Researcher: How does a nanobody grip a largely helical surface where methionines, leucines and tyrosines lie among charged side chains? It has to cover the nonpolar groups while leaving the charges paired or in water. The target is a DsrE family protein.

Target sequence: MKKVLVLIQDGPFNTIRSSEGFRMTMGLSLADNEVSLLLMGDGVFNLLPLRAETIGQPSIQTYLEYFPKVRVQLYAEAGALADRGVQSLSEGVKRISHQEAFQLVSAAEVVIPFR

Starting nanobody: EVQLVESGGGLVQPGGSLRLSCAASGYTVSTYLNGWYRQAPGKGREFVAAIFPDGMTYYADSVKGRFTISRDNSKNTVYLQMNSLRAEDTAVYYCAALDLTPSGYAYWGQGTQVTVSS

Co-folded model of the target and the binder:
């Protein structure tokens, strides 16, 4: 079992790839891993309900309900949230400091960045 | 009553190729996440590849460029084409299907053995 950190630093704007980190995390959740998903920078914009669901594409709400069931921890860095006016967080998202985010990155055995 | 049946495993020499098939029933493959996972003796189950309903594919770094996940919707079947096989690819390969609703229910096949040996 490995500690895996999926890092999302890009928002949902102007690309069909906006959900790549969430999708990869969903695939990883079925394997024997301890998975964390960290939103930094523009990545925190993925928490906003900006798009209607597309056919076969999970919404942010689907991820927020699914990840706790499979013990995937979802984090958002506090500075990024404040800088971008993303103030309200769903119950499944843990707000963490920049220092705590650094500790998550340092503790991970595998870091998978999505920019 | 979802069922997944893997086939196509076997013994192959290093550098060889195999194509695994996962025949699905009880759901439509184009509506779920479908994936391949593998488990070598004494190790945890690891992610190999996934395909989403929109056709986007994802791979573990260890297989990227060598393995290709695909599906045939008319046959309700998911495939894993494995090329340039190595000894470390030896494992039982499982197909899985994940419901993309908030319930997140997952289904597994019984596995097919792949052995890469001289």
């Amino acid at each position: 079992m490995k500690k895996v950190l999926v890092l999302i630093q890009d928002g949902p704007f102007n690309t069909i790839r906006s959900s790549e980190g969430f999708r990869m995390t969903m695939g990883l959740s079925l394997a024997d891993n301890e998975v964390s998903l960290l939103l930094m920078g523009d990545g925190v914009f993925n928490l906003l309900p900006l798009r209607a669901e597309t056919i076969g594409q999970p919404s942010i709400q689907t991820y927020l309900e699914y990840f706790p069931k499979v013990r995937v921890q979802l984090y958002a860095e506090a500075g990024a949230l404040a800088d971008r006016g993303v103030q309200s967080l769903s119950e499944g998202v843990k707000r963490i400091s920049h220092q705590e985010a650094f500790q998550l990155v340092s503790a991970a055995e595998v870091v998978i960045p999505f920019r | 009553e979802v069922q997944l049946v893997e086939s196509g495993g076997g013994l192959v020499q290093p550098g060889g190729s195999l194509r695994l098939s996962c025949a699905a029933s009880g759901y439509t493959v184009s509506t779920y996440l479908n994936g391949w996972y593998r488990q070598a003796p004494g190790k945890g189950r690891e992610f190999v590849a996934a395909i989403f309903p929109d056709g986007m594919t994802y791979y573990a770094d260890s297989v990227k460029g060598r393995f290709t996940i695909s599906r045939d919707n008319s046959k309700n079947t998911v495939y894993l084409q494995m090329n340039s096989l190595r000894a470390e690819d030896t494992a039982v390969y499982y197909c899985a299907a994940l419901d993309l609703t908030p319930s997140g229910y997952a289904y597994w096949g019984q596995g097919t053995q792949v052995t890469v040996s001289s």

Modeller: All structures here are computed, and each outcome reflects a model's rating of the interface rather than a measurement. Numbering is sequential along each chain, with no antibody scheme. Initially, binder L33, F52, L98 and L100 surround target M26, while framework Y37, F47 and W108 cover the neighbouring surface from target M24 to A31.

Researcher: Take binder D54→N, T57→L and L100→M. In CDR2, D54 forms a salt bridge with target R23 and T57 has no steady partner. In CDR3, L100 rests on target M26 and P58. What happens?

Modeller: The mutant ranks far lower than the parent sequence, meaning the best design so far, and has no reliable pose. Losing the charge pair may contribute, but no replacement is isolated.

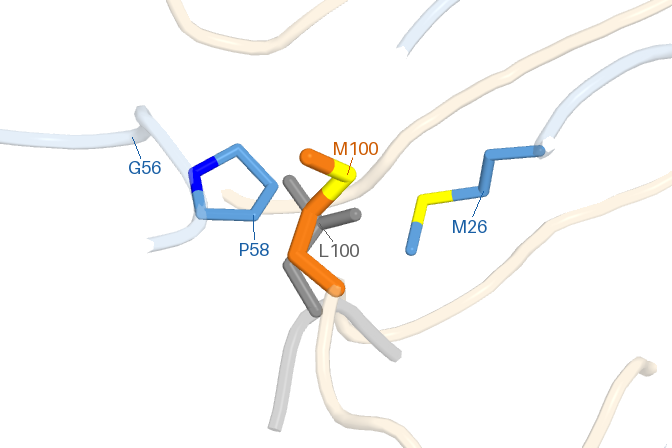
L100→M overlaid on the parent pose near target M26 and P58, with the old side chain gray, the new orange and target residues blue. The close-ups each come from a single predicted structure, whose polar contacts are dashed; only those that persist from model to model count as bonds in the text.

Researcher: What about L98→D with L100→M? Both CDR3 leucines touch target M26, and L98 also meets target L30 and Y66.

Modeller: Predicted binding is weaker, so the parent sequence stays. The nanobody adopts a different pose: D98 contacts target P49 and L50, hydrogen bonding to the latter's backbone, and M100 meets target L48. In this sequence, the pair may leave too little nonpolar cover to hold the original site.

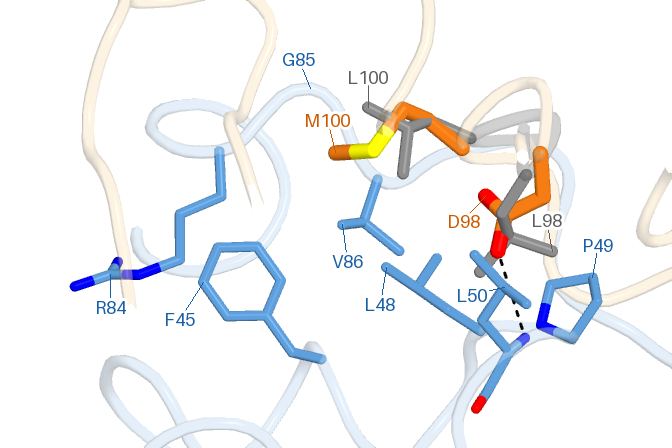
L98→D and L100→M near target L48, P49 and L50, with the parent overlaid on the mutant's pose.

Researcher: And D54→R, M56→Y and A106→P? D54 pairs with target R23, M56 grazes target E20 and R23, and A106 in CDR3 grazes target L30.

Modeller: Predicted binding is greatly reduced, and no convincing complex emerges. Arginine might repel target R23 from this position, and proline could distort CDR3.

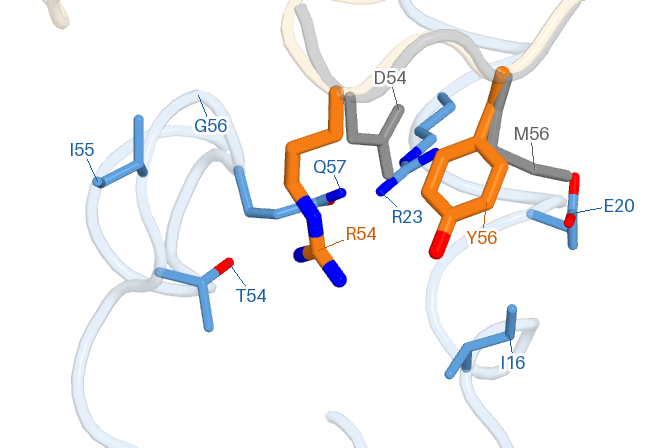
D54→R and M56→Y on the parent pose, near target E20, R23 and Q57.

Researcher: Consider Y59→D, L98→Y and P102→R. Y59 brushes target M24, L98 lies against target M26, L30 and Y66, and P102 touches target E65 while its backbone bonds to target K69.

Modeller: This mutant is predicted to bind much more weakly, with no settled placement. Tyrosine may be too bulky at 98, and arginine brings positive charge toward target K69.

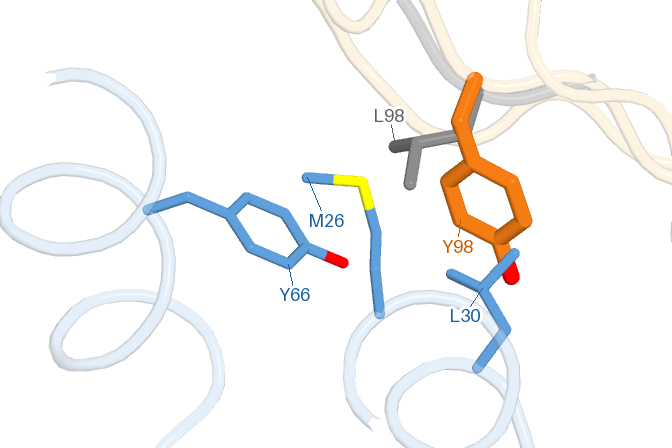
L98→Y on the parent pose, among target M26, L30 and Y66.

Researcher: How do D54→T and L100→Y fare, changing a partner of target R23 and the leucine on target M26 and P58?

Modeller: The mutant ranks far lower, and its contacts cannot be assigned. Threonine removes a charge, and a rigid ring may fit poorly at 100. Either could matter.

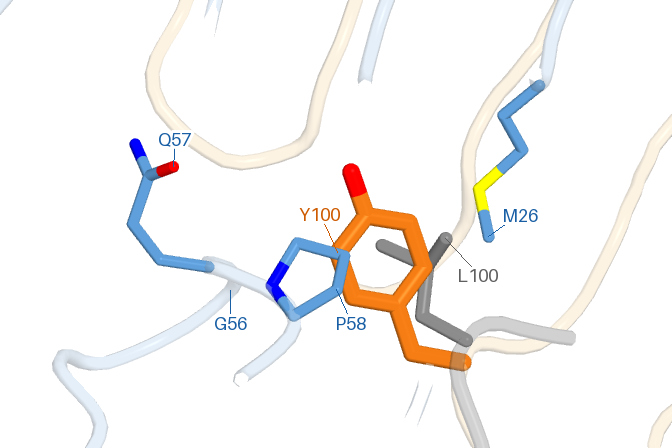
L100→Y on the parent pose, beside target M26, Q57 and P58.

Researcher: What of Y59→F and G104→D? The old residues only skim target M24 and Y66, respectively.

Modeller: Predicted binding is much weaker, without a dependable pose. Such light contacts do not explain it. Glycine may permit a CDR3 backbone shape that other residues resist.

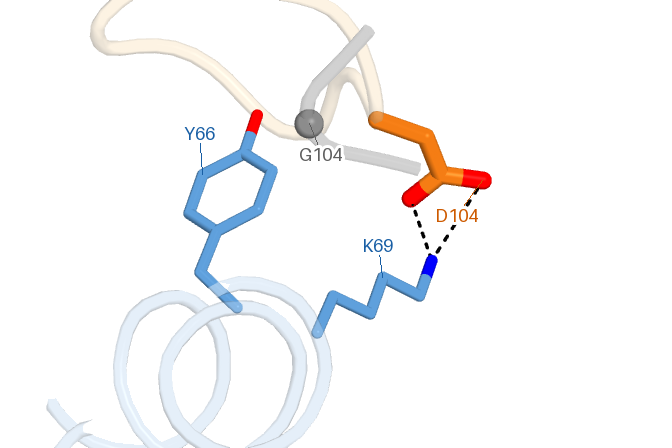
G104→D near target Y66 and K69.

Researcher: Suppose F52→Y joins Y59→F and G104→T. F52 in CDR2 sits against target R23 and M26, while the others lightly touch target M24 and Y66.

Modeller: Predicted binding is sharply reduced and the placement is uncertain. A hydroxyl at 52 could be costly to bury, though this mutant shares Y59→F and the loss of glycine with the previous one.

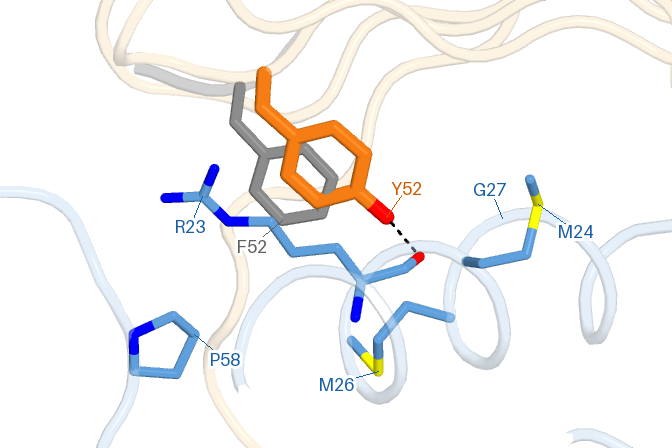
F52→Y beside target R23, M26 and P58.

Researcher: What about S103→G with G104→S, in CDR3? The originals just reach target K69 and Y66.

Modeller: That ranks far lower, with no trustworthy pose. If the loop needs glycine's flexibility at 104, a glycine next door apparently cannot supply it.

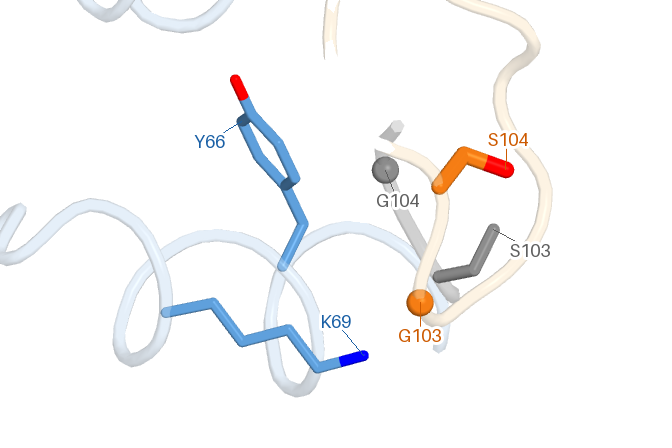
S103→G and G104→S on the parent pose, near target Y66 and K69.

Researcher: And T101→N with P102→N? T101 grazes target T62, and P102 contacts target E65 and K69.

Modeller: The mutant is predicted to bind far more weakly, and its interface is unresolved. Proline restricts the backbone, so its removal may loosen the stretch that hydrogen bonds to target K69.

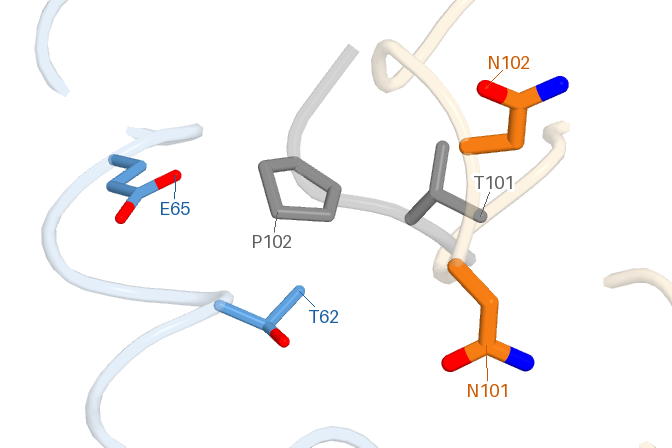
T101→N and P102→N on the parent pose, near target T62 and E65.

Researcher: Take P53→N, S103→D and G104→S. P53 in CDR2 rests on target G56, while the other two skim target K69 and Y66.

Modeller: Predicted binding is far weaker, with no clear pose, so the starting design remains the parent sequence. Replacing both a proline and a glycine could reshape two loops.

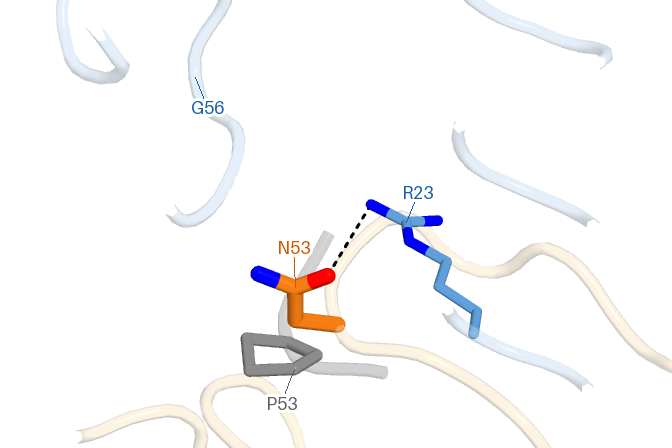
P53→N near target R23 and G56.

Researcher: What about L33→Y, L98→D and L100→M? L33 in CDR1 touches target M26, as do the others. L98 also covers target L30 and Y66, and L100 target P58.

Modeller: This mutant is predicted to bind more tightly and becomes the parent sequence. Y33 spans target M26, G27 and L30. D98 keeps contact with target M26 and Y66, hydrogen bonds to that tyrosine and forms a salt bridge with target K69. M100 retains its predecessor's contacts and reaches target Y63. Elsewhere, binder F52 also meets target Y63, binder Y37 settles against target G27, and the backbone of binder T101 bonds to target K69.

The same CDR3 pair ranks lower without L33→Y, so the tyrosine makes the difference in this background. Its ring plausibly takes over covering target L30, freeing position 98 for polar interactions. Whether it helps alone is unknown.

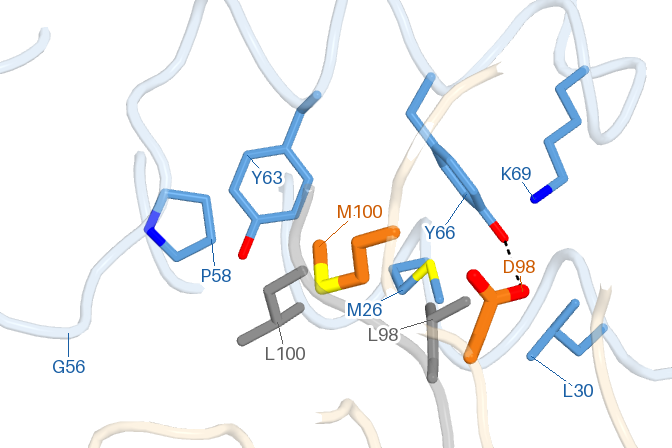
L98→D and L100→M among target M26, P58, Y63, Y66 and K69.

Researcher: How about M56→R and Y58→A in CDR2? Both old residues now lie against target R23, and Y58 also touches target E20.

Modeller: Predicted binding is improved, and both replacements carry forward. R56 and A58 each contact target R23, the backbone of binder T57 gains a hydrogen bond to it, and binder P53 meets target P58. However, binder D54 loses its salt bridge, binder Y33 loses contact with target G27, and R56 puts like charge near target R23. Perhaps removing the large ring lets the CDR2 backbone approach closely enough to outweigh those costs, but neither replacement can be credited alone.

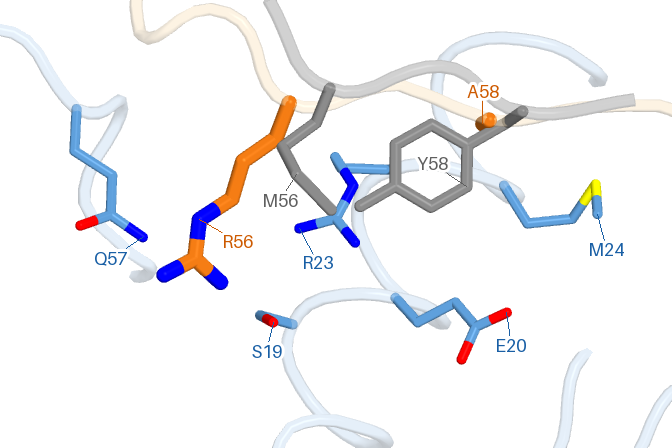
M56→R and Y58→A around target E20, R23 and M24.

Researcher: From there, consider F52→W, T57→D and T101→D. F52 contacts target R23, M26 and Y63, and the threonine backbones bond to target R23 and K69, respectively.

Modeller: The mutant ranks far lower and cannot be placed reliably. Tryptophan may overfill the space at 52. The threonines bond through their backbones, so acidic side chains there need not point toward the positive partners.

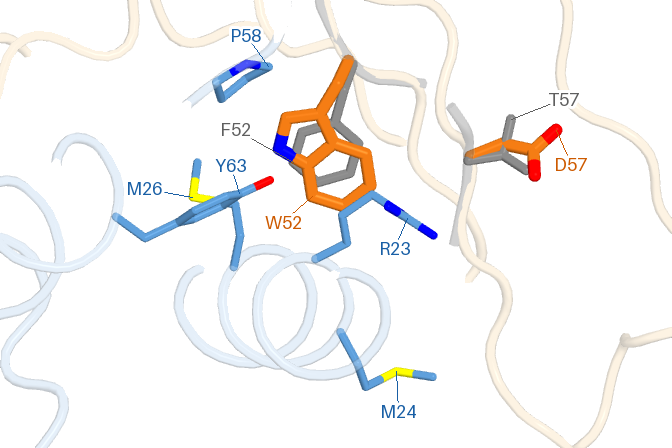
F52→W and T57→D on the parent pose, near target R23, M26 and Y63.

Researcher: What follows from Y33→L and Y105→W? Y33 covers target M26 and L30, while Y105 in CDR3 brushes target K69.

Modeller: Predicted binding is greatly reduced, with no well-defined complex. That fits the idea that binder D98 needs tyrosine at 33, although the added tryptophan may also interfere.

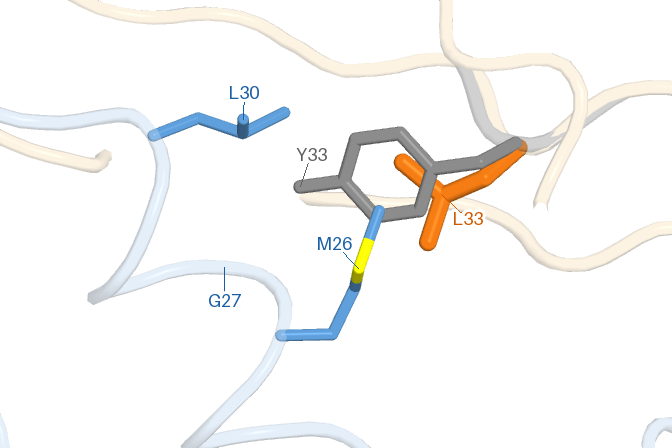
Y33→L on the parent pose, beside target M26, G27 and L30.

Researcher: And D98→Y, T101→F and G104→E? D98 contacts target M26 and Y66, and the backbones of T101 and G104 now both bond to target K69.

Modeller: This one is predicted to bind much more weakly, leaving its contacts uncertain. Three larger side chains could crowd CDR3 and disturb its backbone around target K69.

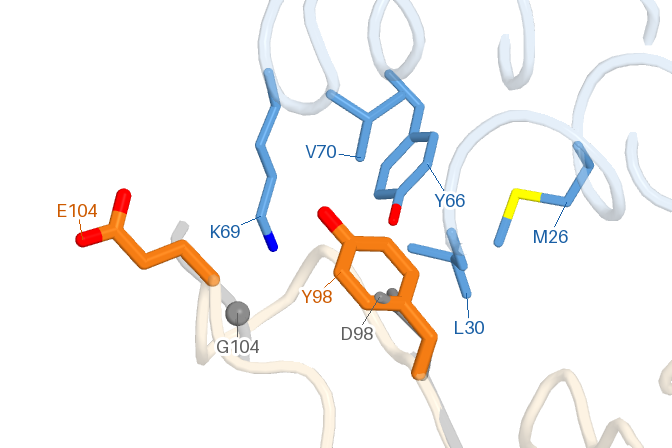
D98→Y and G104→E on the parent pose, near target M26, Y66 and K69.

Researcher: What about F52→H, Y59→F and S103→D? F52 sits among target R23, M26 and Y63, whereas Y59 and S103 only graze target M24 and K69.

Modeller: It ranks far lower, without a credible pose. Histidine is smaller and more polar than phenylalanine and may cover target M26 poorly, but the other replacements could contribute.

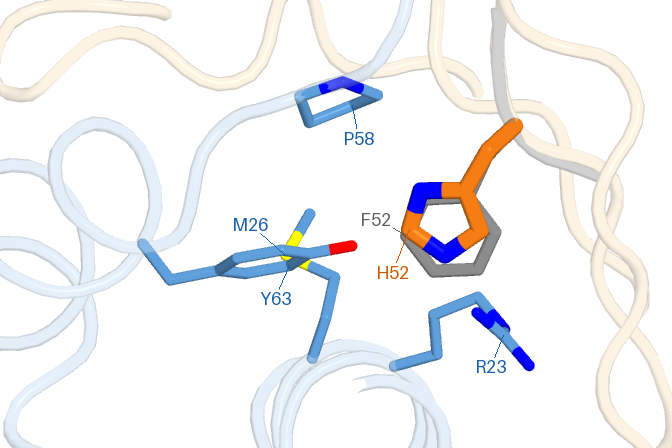
F52→H on the parent pose, among target R23, M26, P58 and Y63.

Researcher: Take Y33→L, D54→G and R56→L. Y33 covers target M26 and L30, D54 now touches target Q57 and bonds backbone to backbone with target G56, and R56 lies along target R23.

Modeller: Predicted binding is much weaker and no pose is secure, so the parent sequence stays. Losing the tyrosine is again a plausible cause, and glycine may also slacken CDR2.

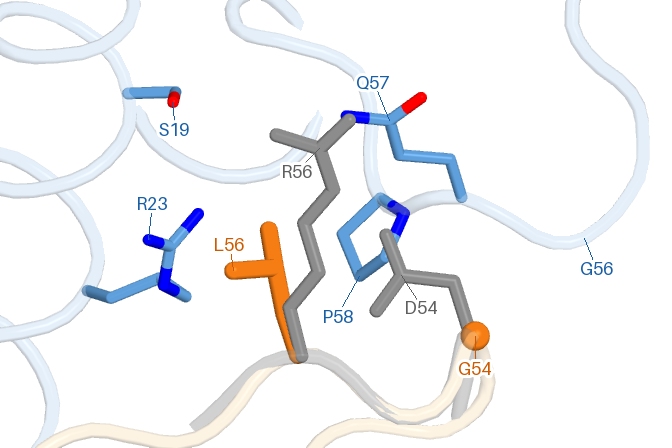
D54→G and R56→L on the parent pose, near target R23, G56 and Q57.

Researcher: Which design is best overall?

Modeller: The one carrying L33→Y, M56→R, Y58→A, L98→D and L100→M. It ranks far higher than the start, and its interface is predicted with confidence.

Final sequence: EVQLVESGGGLVQPGGSLRLSCAASGYTVSTYYNGWYRQAPGKGREFVAAIFPDGRTAYADSVKGRFTISRDNSKNTVYLQMNSLRAEDTAVYYCAADDMTPSGYAYWGQGTQVTVSS

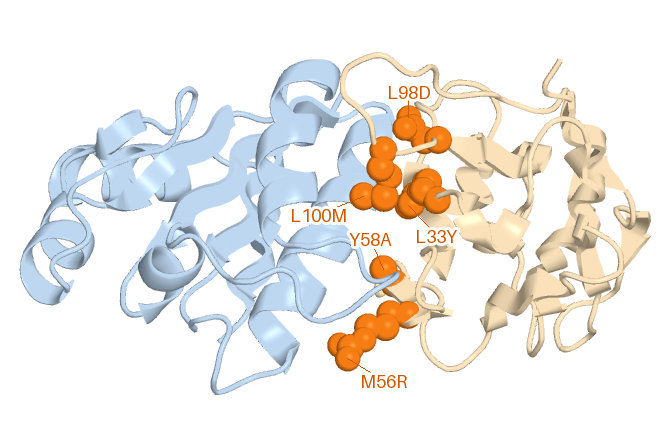
The final complex, with the target pale blue, the binder pale orange and side chains that differ from the start as orange spheres.

Researcher: What does this target want from a binder?

Modeller: The predictions favor nonpolar cover over target M26, L30, P58 and Y63, supplied by binder tyrosine at 33, phenylalanine at 52 and flexible methionine at 100. Aspartate at 98 suits target Y66 when tyrosine occupies 33, though its salt bridge to target K69 does not persist in the final model. Binder framework Y37, F47 and W108 extend the cover, and binder R45 bonds to target L30 and D32, but these positions are never varied.

At the charged positions, the favored design offers backbone hydrogen bonds, from binder T57 to target R23 and from binder T101 and G104 to target K69. Arginine at binder 56 and a small alanine at 58 are favored as a pair.

The predictions argue against leucine at binder 33 alongside D98, tyrosine at 98 or 100, and replacing binder F52, D54, P102 or G104. Most of those warnings come from combined replacements, so the responsibility of each position remains an inference.